Scientist: The target is a HicB family antitoxin from a type II toxin-antitoxin system of Desulfovibrio: MRFPVVIHTDNNVDFGIFLPDIPGVFSGGHSIEECLANVQEAVEMVCEAKGLKELPEPSPLAEVLASDGAKDGWVMMADIDTGFLNNRVVRISLSVPEYLLPRIDKRAHQAGMTRSAYMVQAALA

The starting binder is a nanobody, numbered sequentially rather than by an antibody scheme: QVQLQESGGGLVQAGGSLRLSCAASGSIVSSSATTWYRQAPGKQREWVATMTLFGKTLYASSVEGRFTLSRDNAKNTVYLQMNSLKPEDTAVYYCNLEQGFSDYWGQGTQVTVSS

Structure prediction before any mutation:
């Protein structure tokens, strides 16, 4: 889905970005490209925290351009991948050294997790 | 500096209604997104509802169809109408306003729903 985003900088070195349609989504970076690259994770984090099952409909670009929030910045369109809203579990097959599996299972148990949950968390950390 | 004050909490029987208010000290409601959170004792703060800058409303599944957001820009106030209240709605309710990159919080209002 494509959402309008508001980008701001005081110094042309550090940039901030927010989404008018998804409150709580903020991202930053040292370039517009970096801010845009980071916005996907920020959207995912806010949606998880709020338990959203779908994103709101994007506001028309003209309304965002006219808003007070856009006065000190500029507006772009950002593509947000909605695939993270799909909670369907898939089965995968992995090859691991046999002697490492008990060590993985020990760490998962110490964290109060299943093997698969622990492995996903560790890979995404 | 903008200050927020929640009001309208209290004790109500299950099935009853309350209207929470969040009043801002400055003229910012029309240019802000509004979010209500709640926190029951010993639990993490939970998202309840959001009104976007453009008036689009989003609700947590636990309250959808029972709670309604509205705002009055002339009074700088946001409202949460809570109908068909359940004991599990018992919490301190917090109002949050986001104006661009600025973030404002109230001190909360207690809602208690008796069975």
């Amino acid at each position: 889905m494509r959402f309008p985003v508001v980008i701001h900088t005081d110094n042309n070195v550090d940039f901030g970005i927010f989404l008018p349609d998804i409150p709580g989504v903020f991202s930053g970076g040292h370039s517009i490209e970096e801010c845009l690259a980071n916005v996907q994770e920020a959207v995912e984090m806010v949606c998880e925290a709020k338990g959203l099952k779908e994103l709101p409909e994007p506001s028309p670009l003209a309304e965002v351009l006219a808003s007070d929030g856009a006065k000190d910045g500029w507006v772009m369109m950002a593509d947000i991948d909605t695939g993270f809203l799909n909670n369907r579990v898939v089965r995968i097959s992995l090859s691991v050294p046999e002697y490492l599996l008990p060590r993985i299972d020990k760490r998962a148990h110490q964290a109060g997790m299943t093997r698969s949950a622990y492995m996903v968390q560790a890979a995404l950390a | 500096q903008v200050q927020l004050q929640e009001s309208g909490g209290g004790l109500v029987q299950a099935g009853g209604s309350l209207r929470l208010s969040c009043a801002a000290s400055g003229s910012i409601v029309s240019s802000s997104a509004t979010t209500w959170y709640r926190q029951a004792p010993g639990k993490q703060r939970e998202w309840v509802a959001t009104m976007t800058l453009f008036g689009k409303t989003l609700y947590a599944s636990s309250v959808e169809g029972r709670f309604t957001l509205s705002r009055d820009n002339a009074k700088n106030t946001v409202y949460l109408q809570m109908n068909s209240l359940k004991p599990e709605d018992t919490a301190v309710y917090y109002c949050n306003l986001e104006q661009g990159f600025s973030d404002y919080w109230g001190q909360g209002t207690q809602v208690t729903v008796s069975s």

Where does it sit?

Colleague: It covers the target's P20 to F26 stretch, nearby strand residues including H8 and F18, and parts of the region from K50 to G69. All the structures are predicted, and every binding verdict is computed from them rather than measured.

Scientist: The first step is E98Q. The binder's E98, in CDR3, lies against target P23 and F26 and hydrogen-bonds to the G24 backbone. Does the variant keep, gain or lose binding?

Colleague: It is predicted to lose binding. No reliable pose emerges, so contacts cannot explain why removing the charge hurts in this design.

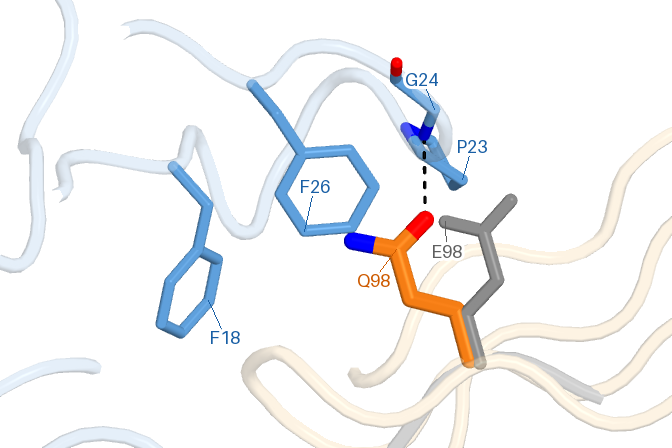
E98Q near target F18, P23, G24 and F26, with the old side chain gray, the new one orange and target residues blue. Dashes in these pictures mark polar contacts in a single prediction; the text counts only contacts that most of the models share.

Scientist: In CDR2, F54 rests on target P20, S59, E63, V64 and S67. Where does F54I stand against the best design so far?

Colleague: Behind it in the predictions, with an uncertain placement. Isoleucine is also hydrophobic, but it branches near the backbone and may not reach across this patch.

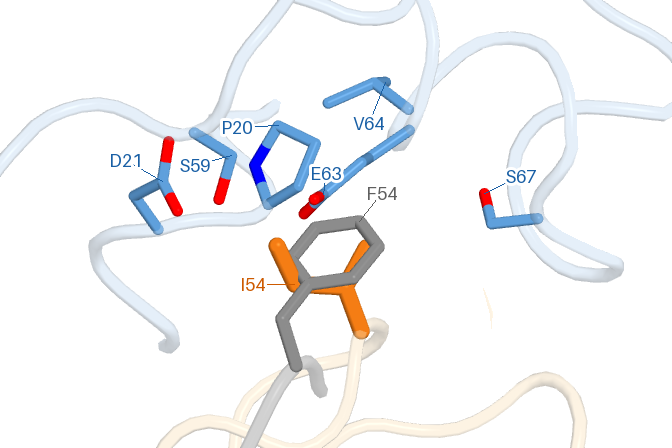
F54I beside target P20, S59, E63, V64 and S67.

Scientist: Take T52F/F54Y/F101Y. Besides F54, this changes CDR2's T52, on target P23, and CDR3's F101, on target H8, G16, I17, F18 and F26. Weaker or stronger partner?

Colleague: Weaker, the modelling suggests, and it finds no dependable pose. All three mutations add bulk, so crowding is plausible, but none can be singled out.

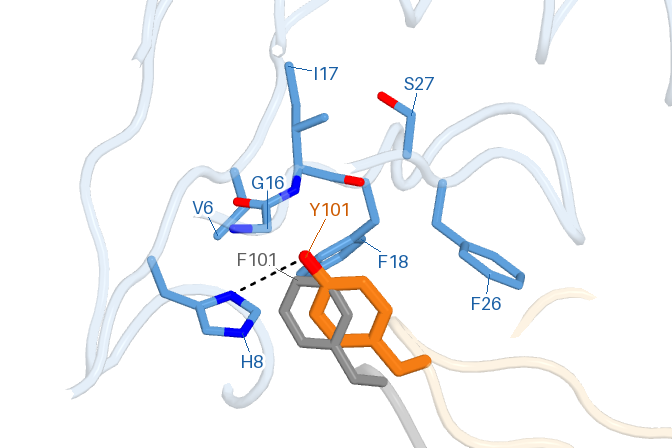
F101Y among target H8, G16, I17, F18 and F26.

Scientist: Is complex formation favored or disfavored by E98S, which shortens the side chain facing target P23, G24 and F26?

Colleague: Disfavored, by prediction. The binding mode is unresolved, though serine may be too short to span the gap to those residues.

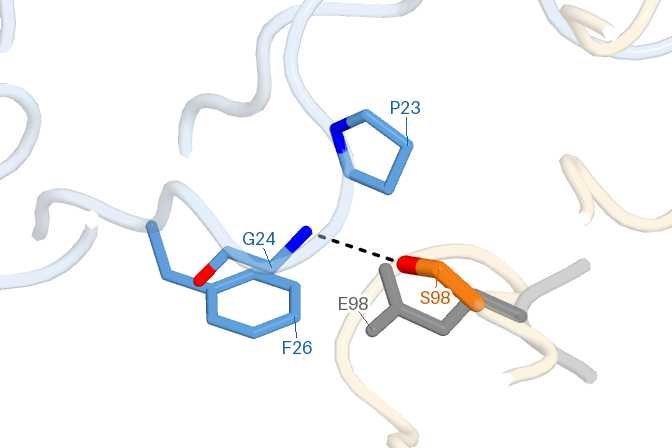
E98S with target P23, G24 and F26.

Scientist: Next is S31E/L58M/G100L. CDR1's S31 grazes target D68, CDR2's L58 lies on target P56, and CDR3's G100 brushes target F18 and F26. What should happen to binding?

Colleague: A loss is expected, and the pose is doubtful. Glutamate could repel target D68, or leucine could crowd the space glycine leaves, but the effects are inseparable here.

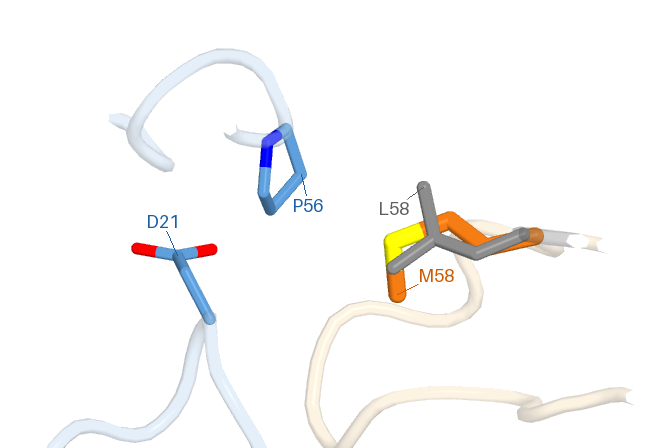
L58M near target D21 and P56, with the variant laid onto the earlier design's pose.

Scientist: CDR2's L53 makes only glancing contact with target P20 and S67. How does L53E compare with the best design so far?

Colleague: It is predicted to be ahead, and is carried forward. Glutamate's contacts are just as slight, while the binder's S31 gains a hydrogen bond to target D68. A polar residue may suit this rim position, but its own contacts don't explain the gain.

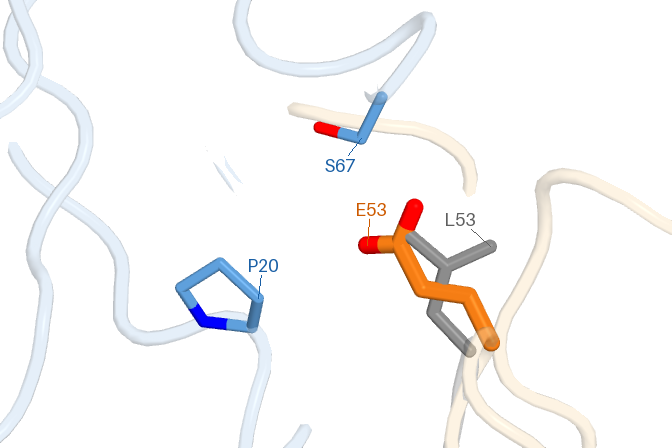
L53E next to target P20 and S67.

Scientist: T52G removes the binder side chain resting on target P23. Does that make a weaker or stronger partner?

Colleague: Much weaker, in the computed comparison, with no credible pose. Glycine probably gives up the packing against proline and may also loosen CDR2.

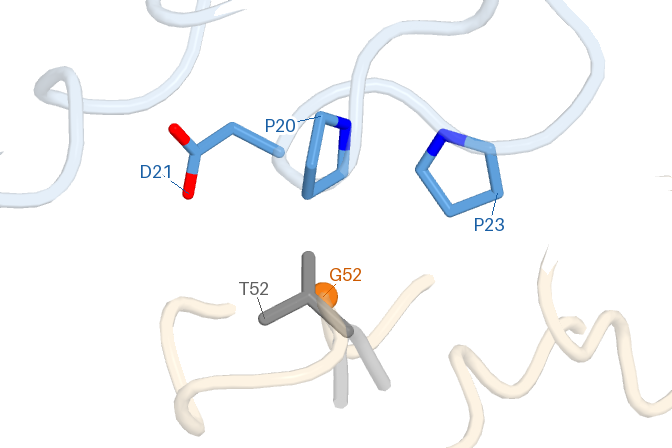
T52G near target P20, D21 and P23.

Scientist: In L58Q/D103E, the binder's L58 starts on target P56, while CDR3's D103 has no consistent contact. Is the complex favored or disfavored?

Colleague: It is predicted to be favored, so both mutations stay. Q58 reaches target L52 as well as P56, perhaps thanks to its greater length. E103 still has no consistent partner, and the bond from binder S31 to target D68 disappears. Neither mutation can take the credit alone.

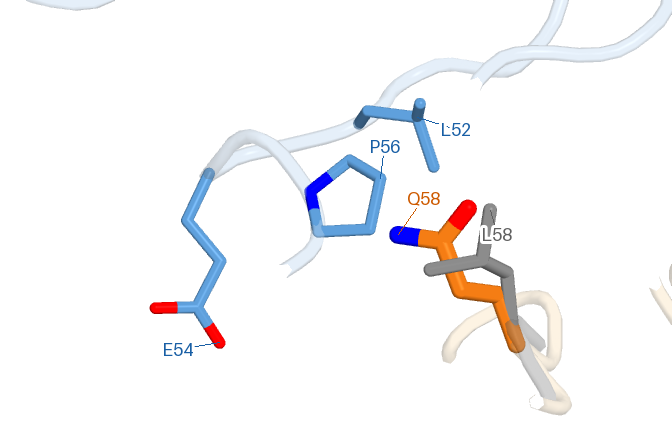
L58Q alongside target L52, E54 and P56.

Scientist: CDR2's K56 hydrogen-bonds to target S59 and the backbone of target E57. Does K56F keep, gain or lose binding?

Colleague: It is expected to lose binding. Phenylalanine makes no lasting contact, and its ring cannot replace lysine's hydrogen bonds, which is the likely cost.

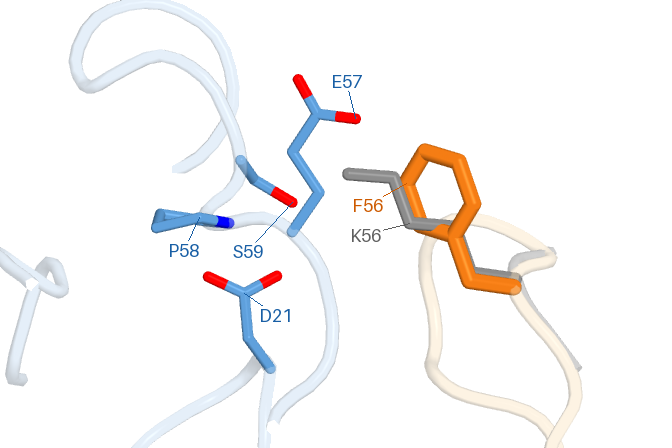
K56F by target D21, E57, P58 and S59.

Scientist: E98Q comes up again, now on the design carrying L53E/L58Q/D103E. E98 still meets target P23, G24 and F26. Where does this variant stand?

Colleague: Ahead in the predictions, and it becomes the best design so far. Q98 keeps the bond to the target's G24 backbone and the contact with F26, and binder E103 now settles on F26 too. A neutral amide may fit better beside that ring and the acidic E103. The same mutation lost ground earlier, so its value seems to depend on the rest of the binder.

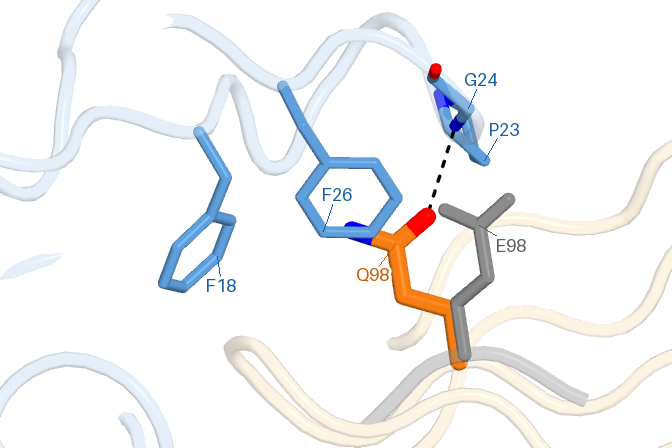
E98Q with target F18, P23, G24 and F26.

Scientist: F54Y alone adds a hydroxyl to the binder ring lying on target P20, S59, E63, V64 and S67. Stronger or weaker?

Colleague: Far weaker, according to the prediction, and its placement is unreliable. The hydroxyl may lack room, or be buried without a partner.

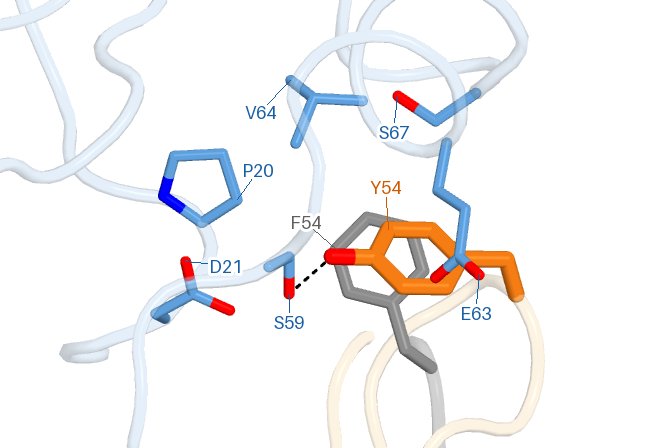
F54Y amid target P20, S59, E63, V64 and S67.

Scientist: Q58L/E103D restores two starting residues. At this point binder Q58 touches target L52, and E103 touches target F26. Does that favor or disfavor the complex?

Colleague: It is computed to disfavor it strongly. L58 returns to target P56, and the shorter D103 loses F26. Reach may matter at one or both positions.

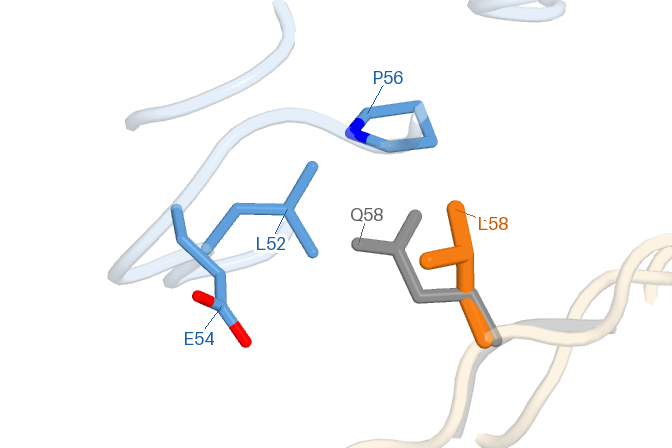
Q58L near target L52, E54 and P56.

Scientist: Q98G/E103W changes two CDR3 residues on target F26, with Q98 also bonded to the target's G24 backbone. Is binding kept, gained or lost?

Colleague: A large loss is predicted, with no trustworthy pose. Glycine could leave a gap and tryptophan could be too bulky, but either might be responsible.

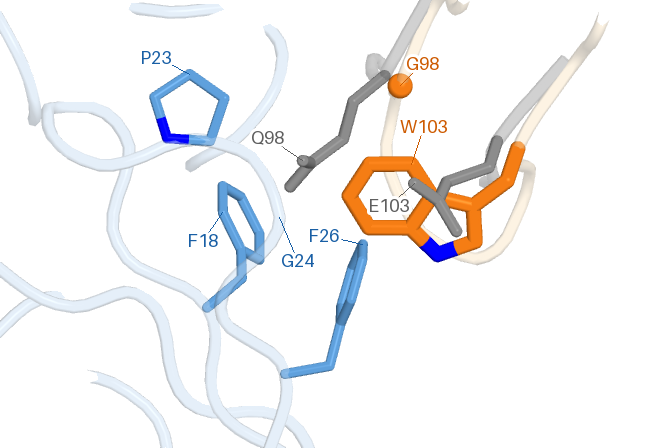
Q98G/E103W near target F18, P23, G24 and F26, with the variant laid onto the earlier design's pose.

Scientist: Q58M replaces the binder glutamine on target L52. How does it compare with the best design so far?

Colleague: About level in predicted binding, so Q58 stays. Methionine lies on target P56 instead. A long, flexible side chain seems to serve here with or without an amide.

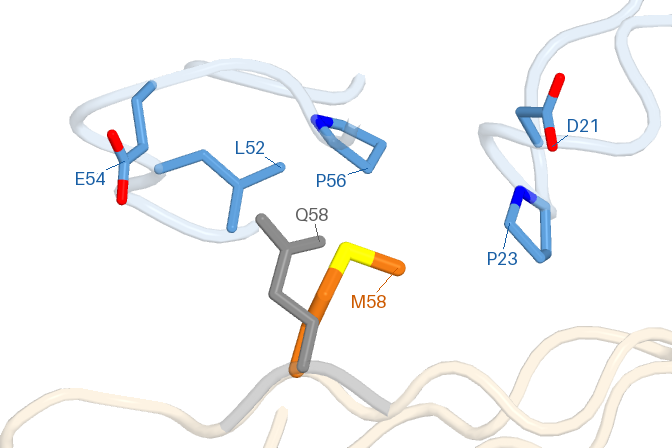
Q58M beside target P23, L52, E54 and P56.

Scientist: For S31G/E103I, binder S31 now rests against target D68, and E103 against target F26. Is the variant a weaker or stronger partner?

Colleague: Apparently neither, as modelled, and it is not adopted. G31 only skims D68, while I103 keeps the F26 contact. That suggests position 103 offers packing surface and need not be charged.

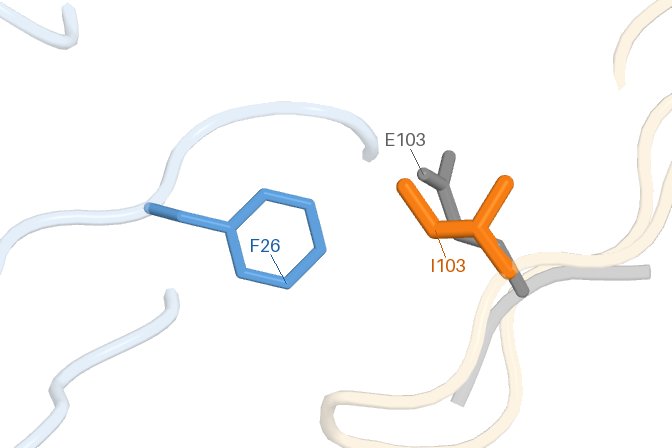
E103I next to target F26.

Scientist: Q98L puts a hydrocarbon where the binder's glutamine bonds to the target's G24 backbone and touches F26. Is complex formation favored or disfavored?

Colleague: Neither; it is predicted to be about the same, and Q98 remains. Leucine loses the hydrogen bond but sits on target P23 and F26, while binder E103 loses its F26 contact. Hydrophobic packing may make up the difference.

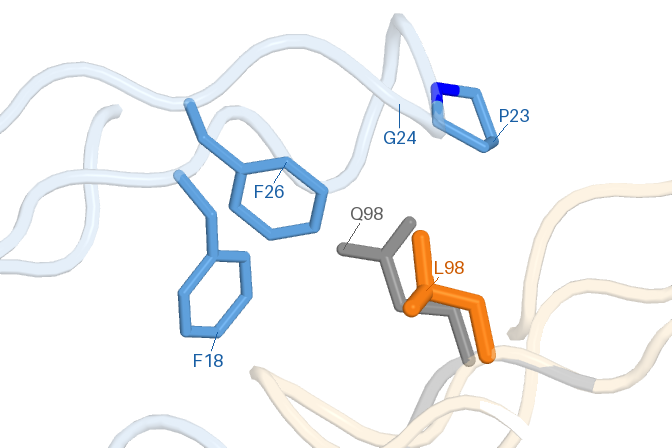
Q98L with target F18, P23, G24 and F26.

Scientist: Consider T50Q/F54M/F101L. CDR2's T50 lies on target P23, F54 on the target patch from P20 to S67, and F101 on target H8, G16, I17, F18 and F26. Does binding hold, rise or fall?

Colleague: It is predicted to rise, and all three mutations are carried forward. Q50 keeps P23 and adds a hydrogen bond to target K50. M54 covers target P20 and E63, and L101 retains its predecessor's contacts except F26. Binder E53 now hydrogen-bonds to the backbone of target D68 and G69, despite lying near D68's like charge. The new bonds may outweigh the reduced packing, though no mutation is tested alone.

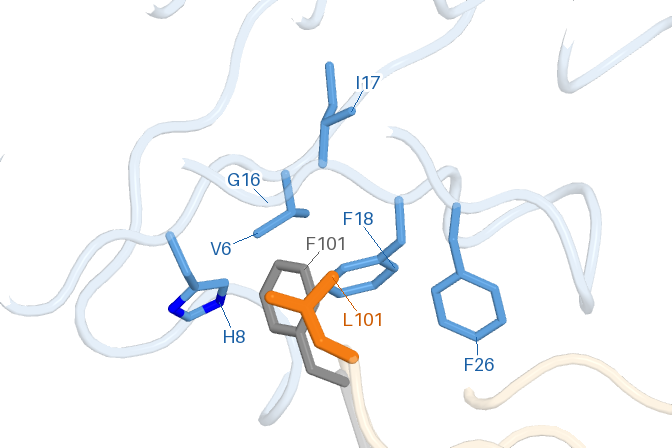
F101L among target H8, G16, I17, F18 and F26.

Scientist: With S31K/G100V, binder S31 starts against target D68, and G100 lightly contacts target F18 and F26. Where does the variant stand against the best design so far?

Colleague: Far behind in predicted binding, with no convincing pose. Lysine could in principle pair with D68, but valine may crowd the aromatic rings or distort CDR3. The two effects cannot be separated.

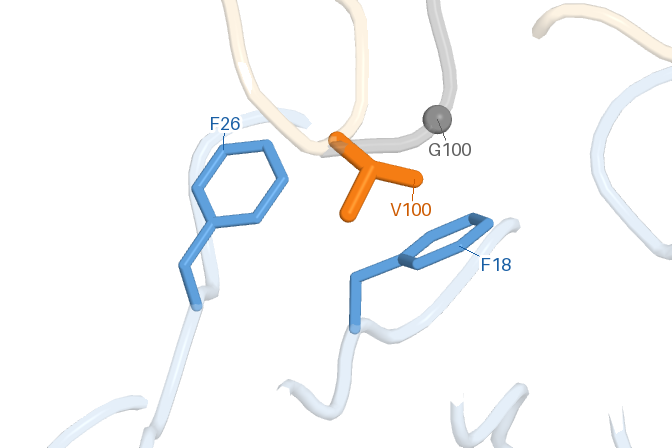
G100V near target F18 and F26.

Scientist: Which design is best overall?

Colleague: The one carrying T50Q/L53E/F54M/L58Q/E98Q/F101L/D103E. It is predicted to bind far better than the start, with a confidently modelled interface: QVQLQESGGGLVQAGGSLRLSCAASGSIVSSSATTWYRQAPGKQREWVAQMTEMGKTQYASSVEGRFTLSRDNAKNTVYLQMNSLKPEDTAVYYCNLQQGLSEYWGQGTQVTVSS

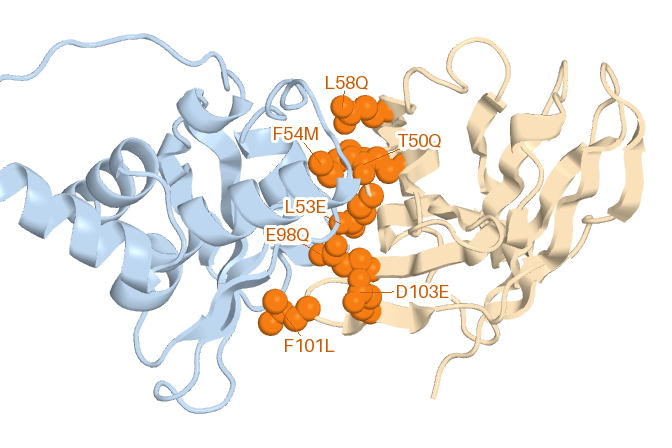
The final complex, with the target pale blue, the binder pale orange and side chains that differ from the start as orange spheres.

Scientist: What does this target want from a binder?

Colleague: The predictions favor covering its nonpolar patches and placing hydrogen bonds around them. Binder A33, Q50 and T52 cover target P23, and framework W47 lies on target K50 and L52. Binder position 101 suits a hydrophobic residue against target H8 and G16 to F18. Position 54 suits phenylalanine or, in the final combination, methionine against target P20 and E63.

For polar contacts, they favor binder K56 at target S59, Q50 at target K50, and E53 at the backbone of target D68 and G69. Beside target F26, binder position 98 takes glutamine or leucine in the later designs, and 103 takes glutamate or, alongside S31G, isoleucine. Glutamine or methionine serves at binder 58, although Q58 has no steady contact in the final model.

On the binder, they argue against glycine at 52, isoleucine or tyrosine at 54, phenylalanine at 56, very short residues at 98, and restoring L58 and D103 together. Keeping 31 and 100 small also looks prudent, though those two are only ever enlarged together.